Substitutions in a nanobody directed at an Enterocloster toxin

The target is a RelE/StbE family addiction module toxin from Enterocloster, modelled with this sequence: MDYKLHITEQAVEQLDWIISYLVSNLKNPTAARKLLSEIEIIYSYLESDPHIYPQCDDPFLRTKGYHKATVNHFQYVILFLIDDKSRTVYISGLFHEKENYGQKL

The starting binder is a nanobody of 118 residues: QVQLQESGGGLVQAGGSLRLSCAASGYSFGLYRMGWYRQAPGKEREFVAAIILGVLTEYADSVKGRFTISRDNAKNTVYLQMNSLKPEDTAVYYCAAERLFSSGEKYWGQGTQVTVSS

Predicted starting complex, target first:
């Protein structure tokens, strides 16, 4: 059973910023390509079964239904909401794991 | 629906330069791999250059060091700066957009002719 992904403009802009940082500031296009590959894998799992990822630990975000997927080898997390009725995953943002992302959602 | 419009083609002497532009319209840019392909008469369309998210670039070996792809997000426009042009670069150049994280969705422009005379 497949879910649709709805990727918000915030999530798109955040990925753009992170990739630009890796390439332009850190001069590491290899890491940027790896990051894109890892995100593609996560989005594939979200399409298949988004419930394999846990809800956020933060009580405010948990109450709102946010889930979190950690990006392997990077200190970034993907925050998303699941609507089982419409079978849609809303990719809400891509944040550094130590950010106060509750303030940015 | 993505629509792509190329411009900047023309006739140029060998060793000269041209800059191609590809304006995107009819939607948001989103997460796309933007690229340039070319096709000479009687030949298959071949990859020239691509850019992902405005910063990750990729080039065919035959154009490395001579061509530069870039993107202006504010104008939703991708550029191909072509320097040190050779007669072998003569072709119709096509802009393409391929949506990331979505299978099989690829859009093409109508093409712009580049002719390099010796």
């Amino acid at each position: 059973m497949d879910y649709k992904l709805h990727i918000t403009e915030q999530a798109v802009e955040q990925l753009d910023w992170i990739i630009s940082y890796l390439v332009s500031n850190l001069k590491n296009p290899t890491a940027a390509r790896k990051l894109l590959s890892e995100i593609e894998i996560i989005y594939s799992y979200l399409e298949s079964d988004p419930h394999i990822y846990p809800q956020c630990d933060d009580p405010f975000l948990r109450t709102k239904g946010y889930h979190k997927a950690t990006v392997n080898h990077f200190q970034y997390v993907i925050l998303f909401l699941i609507d089982d009725k419409s079978r849609t995953v809303y990719i809400s943002g891509l944040f550094h794991e130590k950010e106060n992302y509750g303030q940015k959602l | 629906q993505v629509q792509l419009q190329e411009s900047g083609g023309g006739l140029v002497q060998a060793g000269g330069s041209l800059r191609l532009s590809c304006a995107a319209s009819g939607y948001s840019f989103g997460l796309y791999r933007m690229g340039w392909y070319r096709q000479a008469p009687g030949k298959e369309r071949e990859f020239v250059a691509a850019i992902i998210l405005g910063v990750l670039t990729e080039y065919a070996d035959s154009v490395k060091g001579r061509f530069t792809i870039s993107r202006d997000n504010a104008k939703n426009t991708v550029y191909l700066q072509m320097n040190s042009l050779k007669p072998e670069d003569t072709a119709v150049y096509y802009c393409a957009a391929e949506r990331l994280f979505s299978s099989g969705e690829k859009y093409w422009g109508q093409g712009t002719q580049v002719t390099v005379s010796s």

The site is a largely helical face of the toxin, and all three of the binder's complementarity-determining regions (CDRs) reach it. In CDR1, Leu31 rests on target Val12. In CDR2, Leu53 lies against target Leu15 and Ile19, Val55 against target Ile19 and Ser20, and Leu56 among target Ile19, Val23, Pro29, Ala32 and Arg33, while the backbone of Thr57 hydrogen-bonds to target Arg33. In CDR3, Phe101 meets target Leu15, Ile39, Glu40 and Tyr43.

Residues are numbered sequentially along each chain, without an antibody numbering scheme. All structures here are predicted, and the binding outcomes are computed from them rather than measured. Each mutant is made from, and compared with, the best design so far, called the incumbent.

The first mutant changes glycine 54 to threonine and lysine 106 to threonine. With these substitutions, the predicted affinity rises. Binder Gly54, in CDR2, has no stable contact, whereas Thr54 lies against target Asp16, hydrogen-bonds to it through both backbone and side chain, and also bonds to target Ser20. Elsewhere, binder Leu31, Leu53 and Phe101 gain contacts with target Ile7, Asp16 and Leu36, respectively. Position 106, in CDR3, makes no lasting contact in either form, so Thr54 is the likelier cause, although the two are not tested separately. Both are carried forward in the new incumbent.

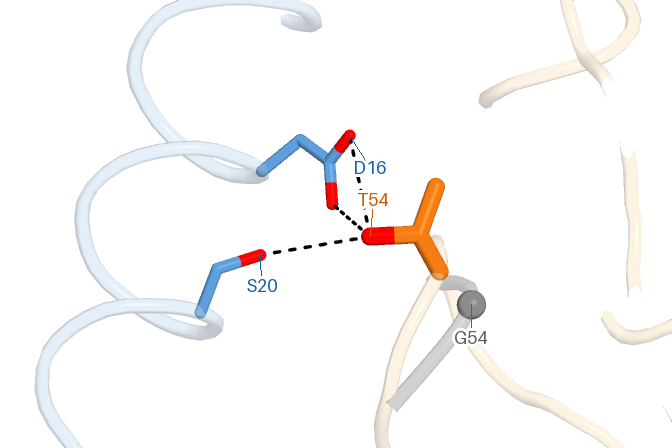
Glycine 54 to threonine beside target Asp16 and Ser20, with the old residue in gray, the new one in orange and the target's residues in blue. Each close-up shows one of several predicted models, with close polar atoms joined by dashes; the discussion ignores those that don't recur across predictions.

The next mutant changes leucine 56 to proline and phenylalanine 101 to tyrosine. Its modelled engagement with the target fades sharply. Binder Leu56 lies against target Ile19 and Arg33, but proline only grazes Arg33. Binder Phe101 is surrounded by target Ile7, Leu15, Leu36, Ile39, Glu40 and Tyr43, while tyrosine reaches just Leu5 and Tyr43. The whole binder shifts, losing its Leu31 contacts and the backbone bond from Thr54 to target Asp16. Proline constrains a loop and tyrosine brings a hydroxyl to a mostly nonpolar patch, so either could be responsible.

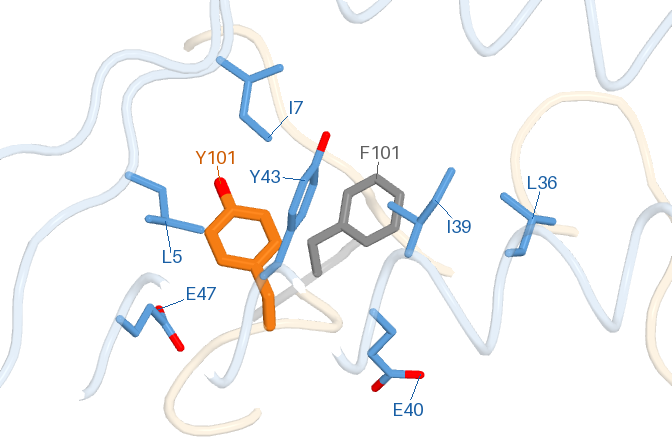
Phenylalanine 101 to tyrosine, with target Leu5, Ile7, Leu36, Ile39, Glu40, Tyr43 and Glu47.

Now consider glycine 30 to alanine together with glutamate 98 to lysine. One would expect this mutant to bind more tightly than the incumbent. The contacts do not explain why. Binder residue 30, in CDR1, only brushes target Val12 before and after, and residue 98, in CDR3, has no stable contact. Binder Thr54 even loses its packing against target Asp16 and its bond to Ser20, and binder Val55 leaves target Ile19. Both substitutions join the incumbent.

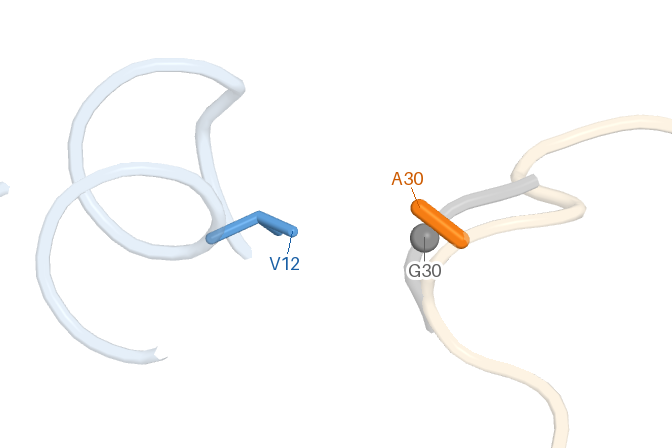
Glycine 30 to alanine, with target Val12.

A mutant changing threonine 57 to leucine is predicted to bind less tightly than the incumbent. This CDR2 position keeps its hydrogen bond to target Arg33, which uses the binder's backbone. The differences lie nearby: binder Ile52 loses target Leu36, and binder Thr54 loses its backbone bond to target Asp16. Binder Val55 and Leu56 gain target Ile19 and Val23, respectively, but the loop appears to settle less favorably overall.

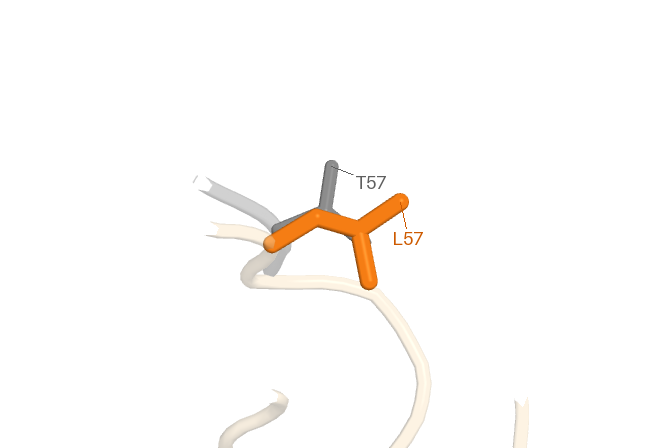
Threonine 57 to leucine, with no target residue near enough to be drawn.

For phenylalanine 101 to lysine, the computed affinity is far down. The binder's ring lies against target Leu15, Ile39, Glu40 and Tyr43, whereas lysine touches only target Glu47. Binder Leu56 also loses target Pro29 and Ala32. New contacts from binder Thr54 to target Asp16 and from binder Leu100 to target Glu40 do not compensate. Despite the glutamates nearby, a flexible, positively charged chain seems a poor replacement for a ring that covers nonpolar surface.

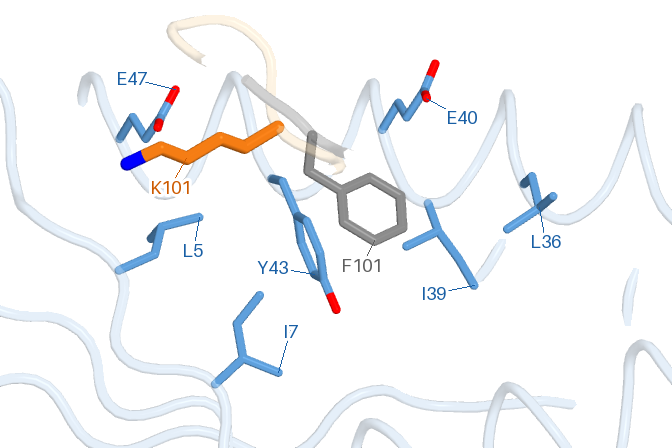
Phenylalanine 101 to lysine, with target Leu5, Ile7, Leu36, Ile39, Glu40, Tyr43 and Glu47.

Introduced into the incumbent, leucine 53 to arginine severely impairs predicted binding. Binder Leu53 fits against target Leu15, Asp16 and Ile19. Arginine keeps the latter two and forms a salt bridge with Asp16, but gives up Leu15. Meanwhile binder Thr54 loses its hydrogen bonds to that same aspartate, and binder Leu31 loses target Ile7. The salt bridge apparently displaces interactions worth more than itself.

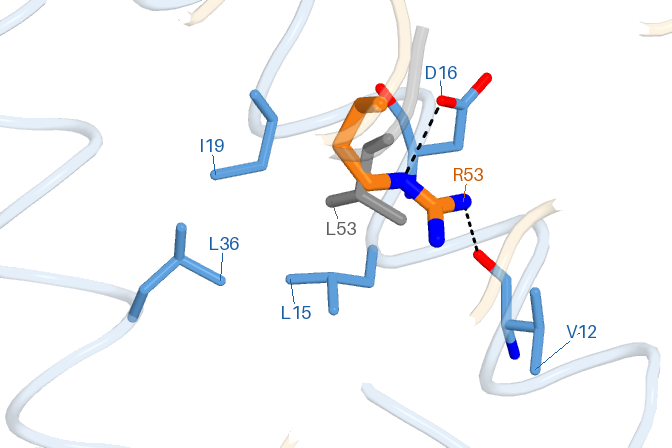
Leucine 53 to arginine, with target Val12, Leu15, Asp16, Ile19 and Leu36.

With leucine 56 to threonine, the predicted affinity falls steeply. Binder Leu56 spans target Ile19, Pro29, Ala32 and Arg33, while threonine makes only glancing contact with Ile19 and Val23. Binder Val55 regains target Ile19, but the backbone bond from binder Thr57 to target Arg33 disappears. Threonine is probably too short and too polar to fill this space and hold the adjoining backbone in place.

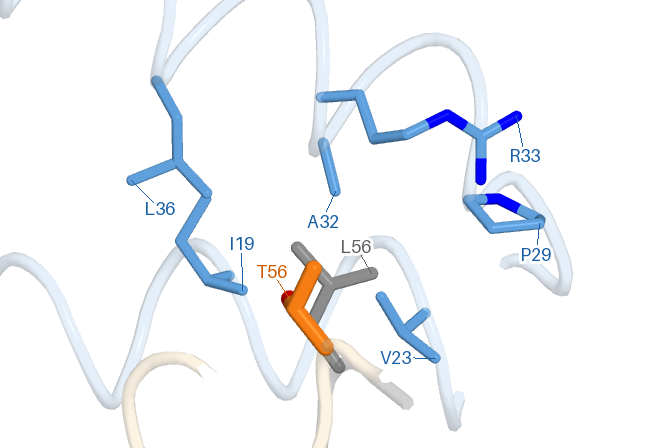
Leucine 56 to threonine, with target Ile19, Val23, Pro29, Ala32, Arg33 and Leu36.

Another mutant combines leucine 31 to asparagine with leucine 53 to tryptophan. Its engagement with the target is predicted to weaken greatly. In the incumbent, Leu31 covers target Ile7 and Val12, and Leu53 covers target Leu15, Asp16 and Ile19. The mutant cannot be placed reliably on the target, so its contacts are unknown. Added polarity at 31 and added bulk at 53 are both plausible causes.

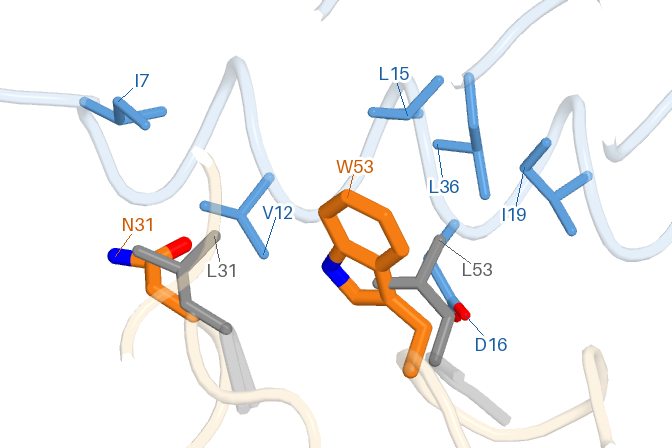
Leucine 53 to tryptophan and leucine 31 to asparagine, with target Ile7, Val12, Leu15, Asp16, Ile19 and Leu36.

Take next leucine 53 to asparagine. One would expect this mutant to bind much more weakly than the incumbent. Asparagine retains target Ile19 but loses Leu15 and Asp16. As with arginine, binder Thr54 no longer bonds to target Asp16, and binder Leu31 leaves target Ile7. Because asparagine is close to leucine in size, the result suggests that position 53 needs nonpolar character, both to cover target Leu15 and to seat its neighbors.

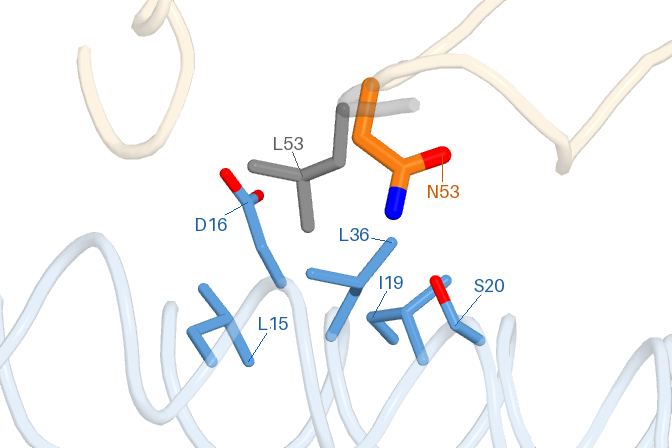
Leucine 53 to asparagine, with target Leu15, Asp16, Ile19, Ser20 and Leu36.

The mutant carrying alanine 30 to valine and leucine 56 to glutamine is modelled as binding far less tightly than the incumbent. Binder Val30, like alanine, only skims target Val12. Binder Gln56 exchanges leucine's broad packing for a hydrogen bond to the backbone of target Pro29. Binder Thr57 loses its bond to target Arg33, and binder Leu31 loses target Ile7. The contacts point toward glutamine as the cause, but this pair alone cannot exclude valine.

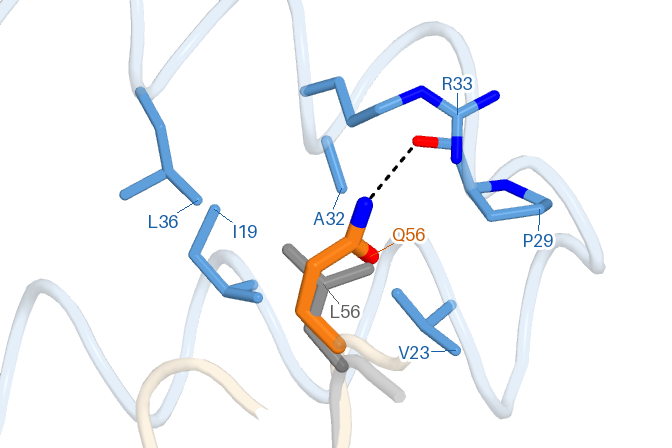
Leucine 56 to glutamine, with target Ile19, Val23, Pro29, Ala32, Arg33 and Leu36.

For leucine 56 to isoleucine, the computed affinity is down. Isoleucine keeps target Ile19 but misses Pro29, Ala32 and Arg33, although binder Thr54 and Val55 gain packing against target Asp16 and Ile19, respectively. The two side chains are isomers, with isoleucine branching nearer the backbone, so shape appears to matter as well as hydrophobicity. The loss is milder than with threonine, perhaps because the side chain remains large and nonpolar.

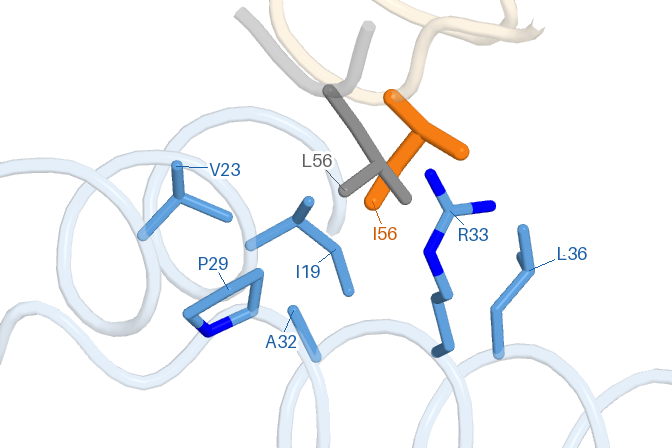
Leucine 56 to isoleucine, with target Ile19, Val23, Pro29, Ala32, Arg33 and Leu36.

Placed together in the incumbent, valine 55 to threonine and leucine 56 to valine leave predicted binding about the same. Binder residue 55 lies against target Ser20 and Val23 in both forms, while Val56 keeps only target Arg33 of leucine's partners. Binder Thr54 recovers its packing against target Asp16 and its bond to Ser20, and binder Ile52 loses target Leu36. A level result can mean two neutral substitutions or two that cancel. The incumbent is unchanged.

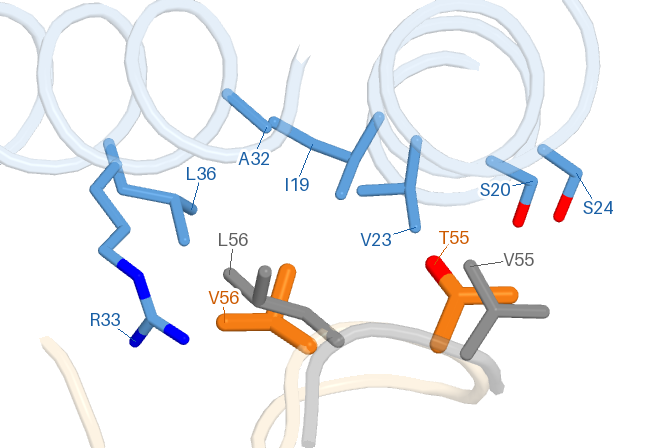
Leucine 56 to valine and valine 55 to threonine, with target Ile19, Ser20, Val23, Ser24, Ala32, Arg33 and Leu36.

With valine 55 to threonine alone, the predicted affinity rises. Threonine has nearly the shape of valine and preserves the packing against target Ser20 and Val23, but it carries a hydroxyl and now hydrogen-bonds to Ser20. Binder Thr54 and Leu56 also gain packing against target Asp16 and Val23, respectively. This suggests that Val56 imposes a cost in the preceding mutant, offsetting the benefit of Thr55. The Thr55 mutant becomes the incumbent.

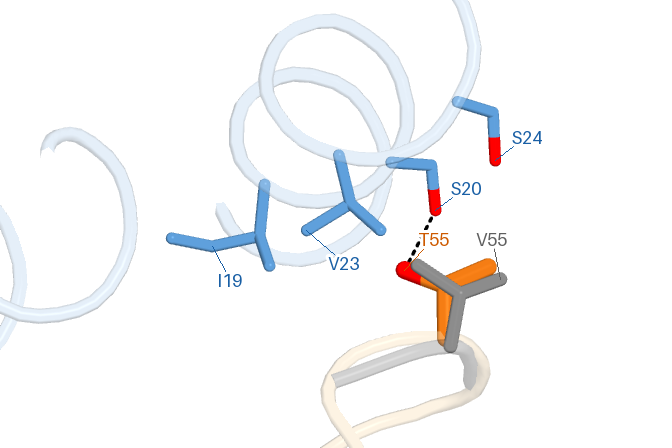
Valine 55 to threonine, with target Ile19, Ser20, Val23 and Ser24.

The next substitution is phenylalanine 101 to histidine, and the mutant's modelled engagement fades. Binder Phe101 contacts target Ile7, Leu15, Leu36, Ile39, Glu40 and Tyr43. Histidine keeps only Tyr43, turning to target Leu5 and Glu47 and hydrogen-bonding to the latter. Binder Tyr27 gains packing and a hydrogen bond with target His6, and binder Leu100 reaches target Glu40. These additions may soften the loss, but the smaller, polar ring does not appear to replace phenylalanine's nonpolar coverage.

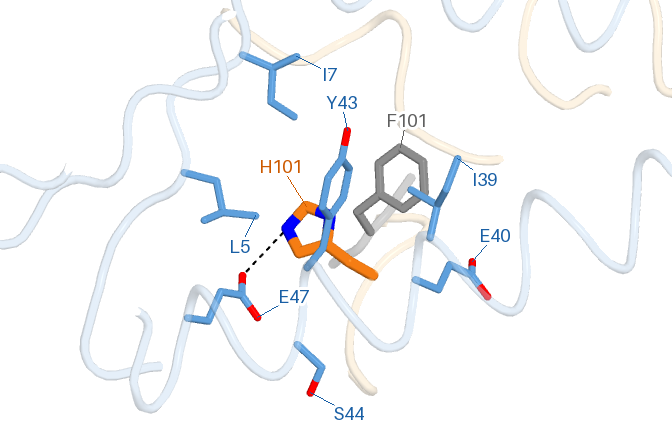
Phenylalanine 101 to histidine, with target Leu5, Ile7, Ile39, Glu40, Tyr43, Ser44 and Glu47.

Threonine 55 to valine and lysine 98 to glutamate restore two starting residues. One would expect this mutant to bind more weakly than the incumbent. Binder Val55 touches target Ile19 as well as Ser20 and Val23, but lacks the hydrogen bond to Ser20. Binder residue 98 again has no stable contact. The result agrees with the earlier single substitution at 55 and leaves the contribution of Lys98 unresolved.

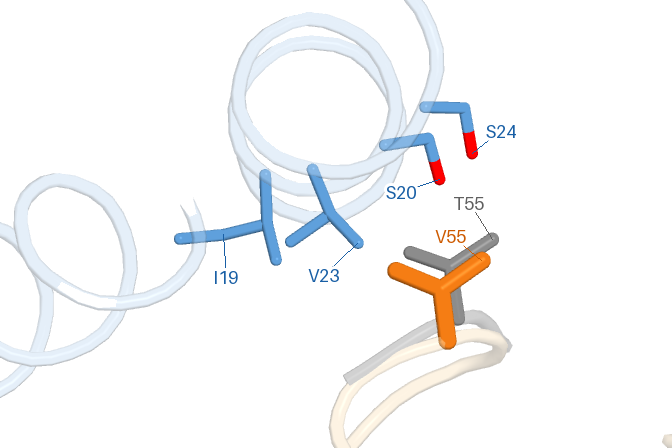
Threonine 55 to valine, with target Ile19, Ser20, Val23 and Ser24.

A mutant with leucine 56 to glutamine alone is predicted to bind far less tightly than the incumbent. Glutamine lies against target Arg33 and Leu36, abandoning Ile19, Val23, Pro29 and Ala32. The hydrogen bonds on either side also go, from binder Thr55 to target Ser20 and from binder Thr57 to target Arg33. Glutamine thus suffices for a large loss without Val30, probably because leucine's packing steadies this stretch of CDR2.

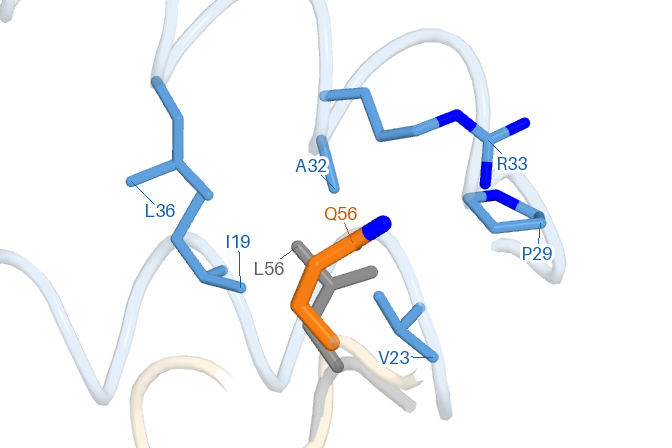
Leucine 56 to glutamine, with target Ile19, Val23, Pro29, Ala32, Arg33 and Leu36.

The best design overall carries glycine 30 to alanine, glycine 54 to threonine, valine 55 to threonine, glutamate 98 to lysine and lysine 106 to threonine. Its interface is modelled with confidence, and it is predicted to bind far better than the starting binder.

Its sequence is: QVQLQESGGGLVQAGGSLRLSCAASGYSFALYRMGWYRQAPGKEREFVAAIILTTLTEYADSVKGRFTISRDNAKNTVYLQMNSLKPEDTAVYYCAAKRLFSSGETYWGQGTQVTVSS

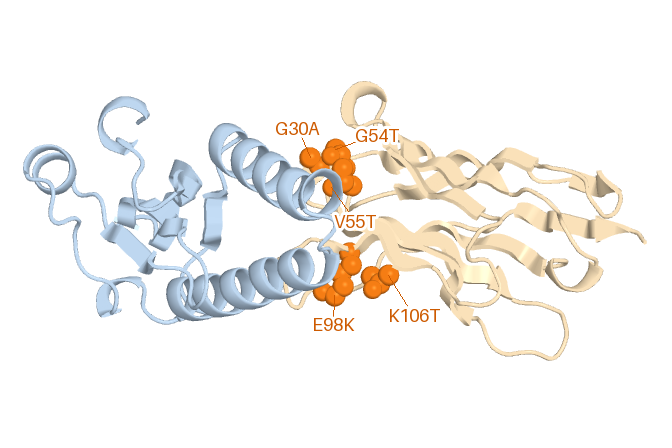
The final complex, with the target in pale blue, the binder in pale orange and the side chains that differ from the start as orange spheres.

Against this target, the predictions favor three hydrophobic anchors on the binder: Leu53 against target Leu15 and Ile19, Leu56 among target Ile19, Val23, Pro29, Ala32 and Arg33, and Phe101 in the patch around target Leu15, Ile39 and Tyr43. Binder Leu31 and Ile52 extend this nonpolar contact, although neither is tested alone. Between the CDR2 leucines, the predictions favor small hydrogen-bonding side chains, with Thr55 facing target Ser20 and, less certainly, Thr54 facing target Asp16. Threonine is also preferred to leucine at binder position 57. Binder Ala30, Lys98 and Thr106 come from favorable pairs, but their individual roles are unknown.

The predictions disfavor polar or charged residues at the anchors, even those that form a new hydrogen bond or salt bridge, and shorter or differently branched side chains at position 56. They favor polar contacts that are added while the hydrophobic anchors stay in place.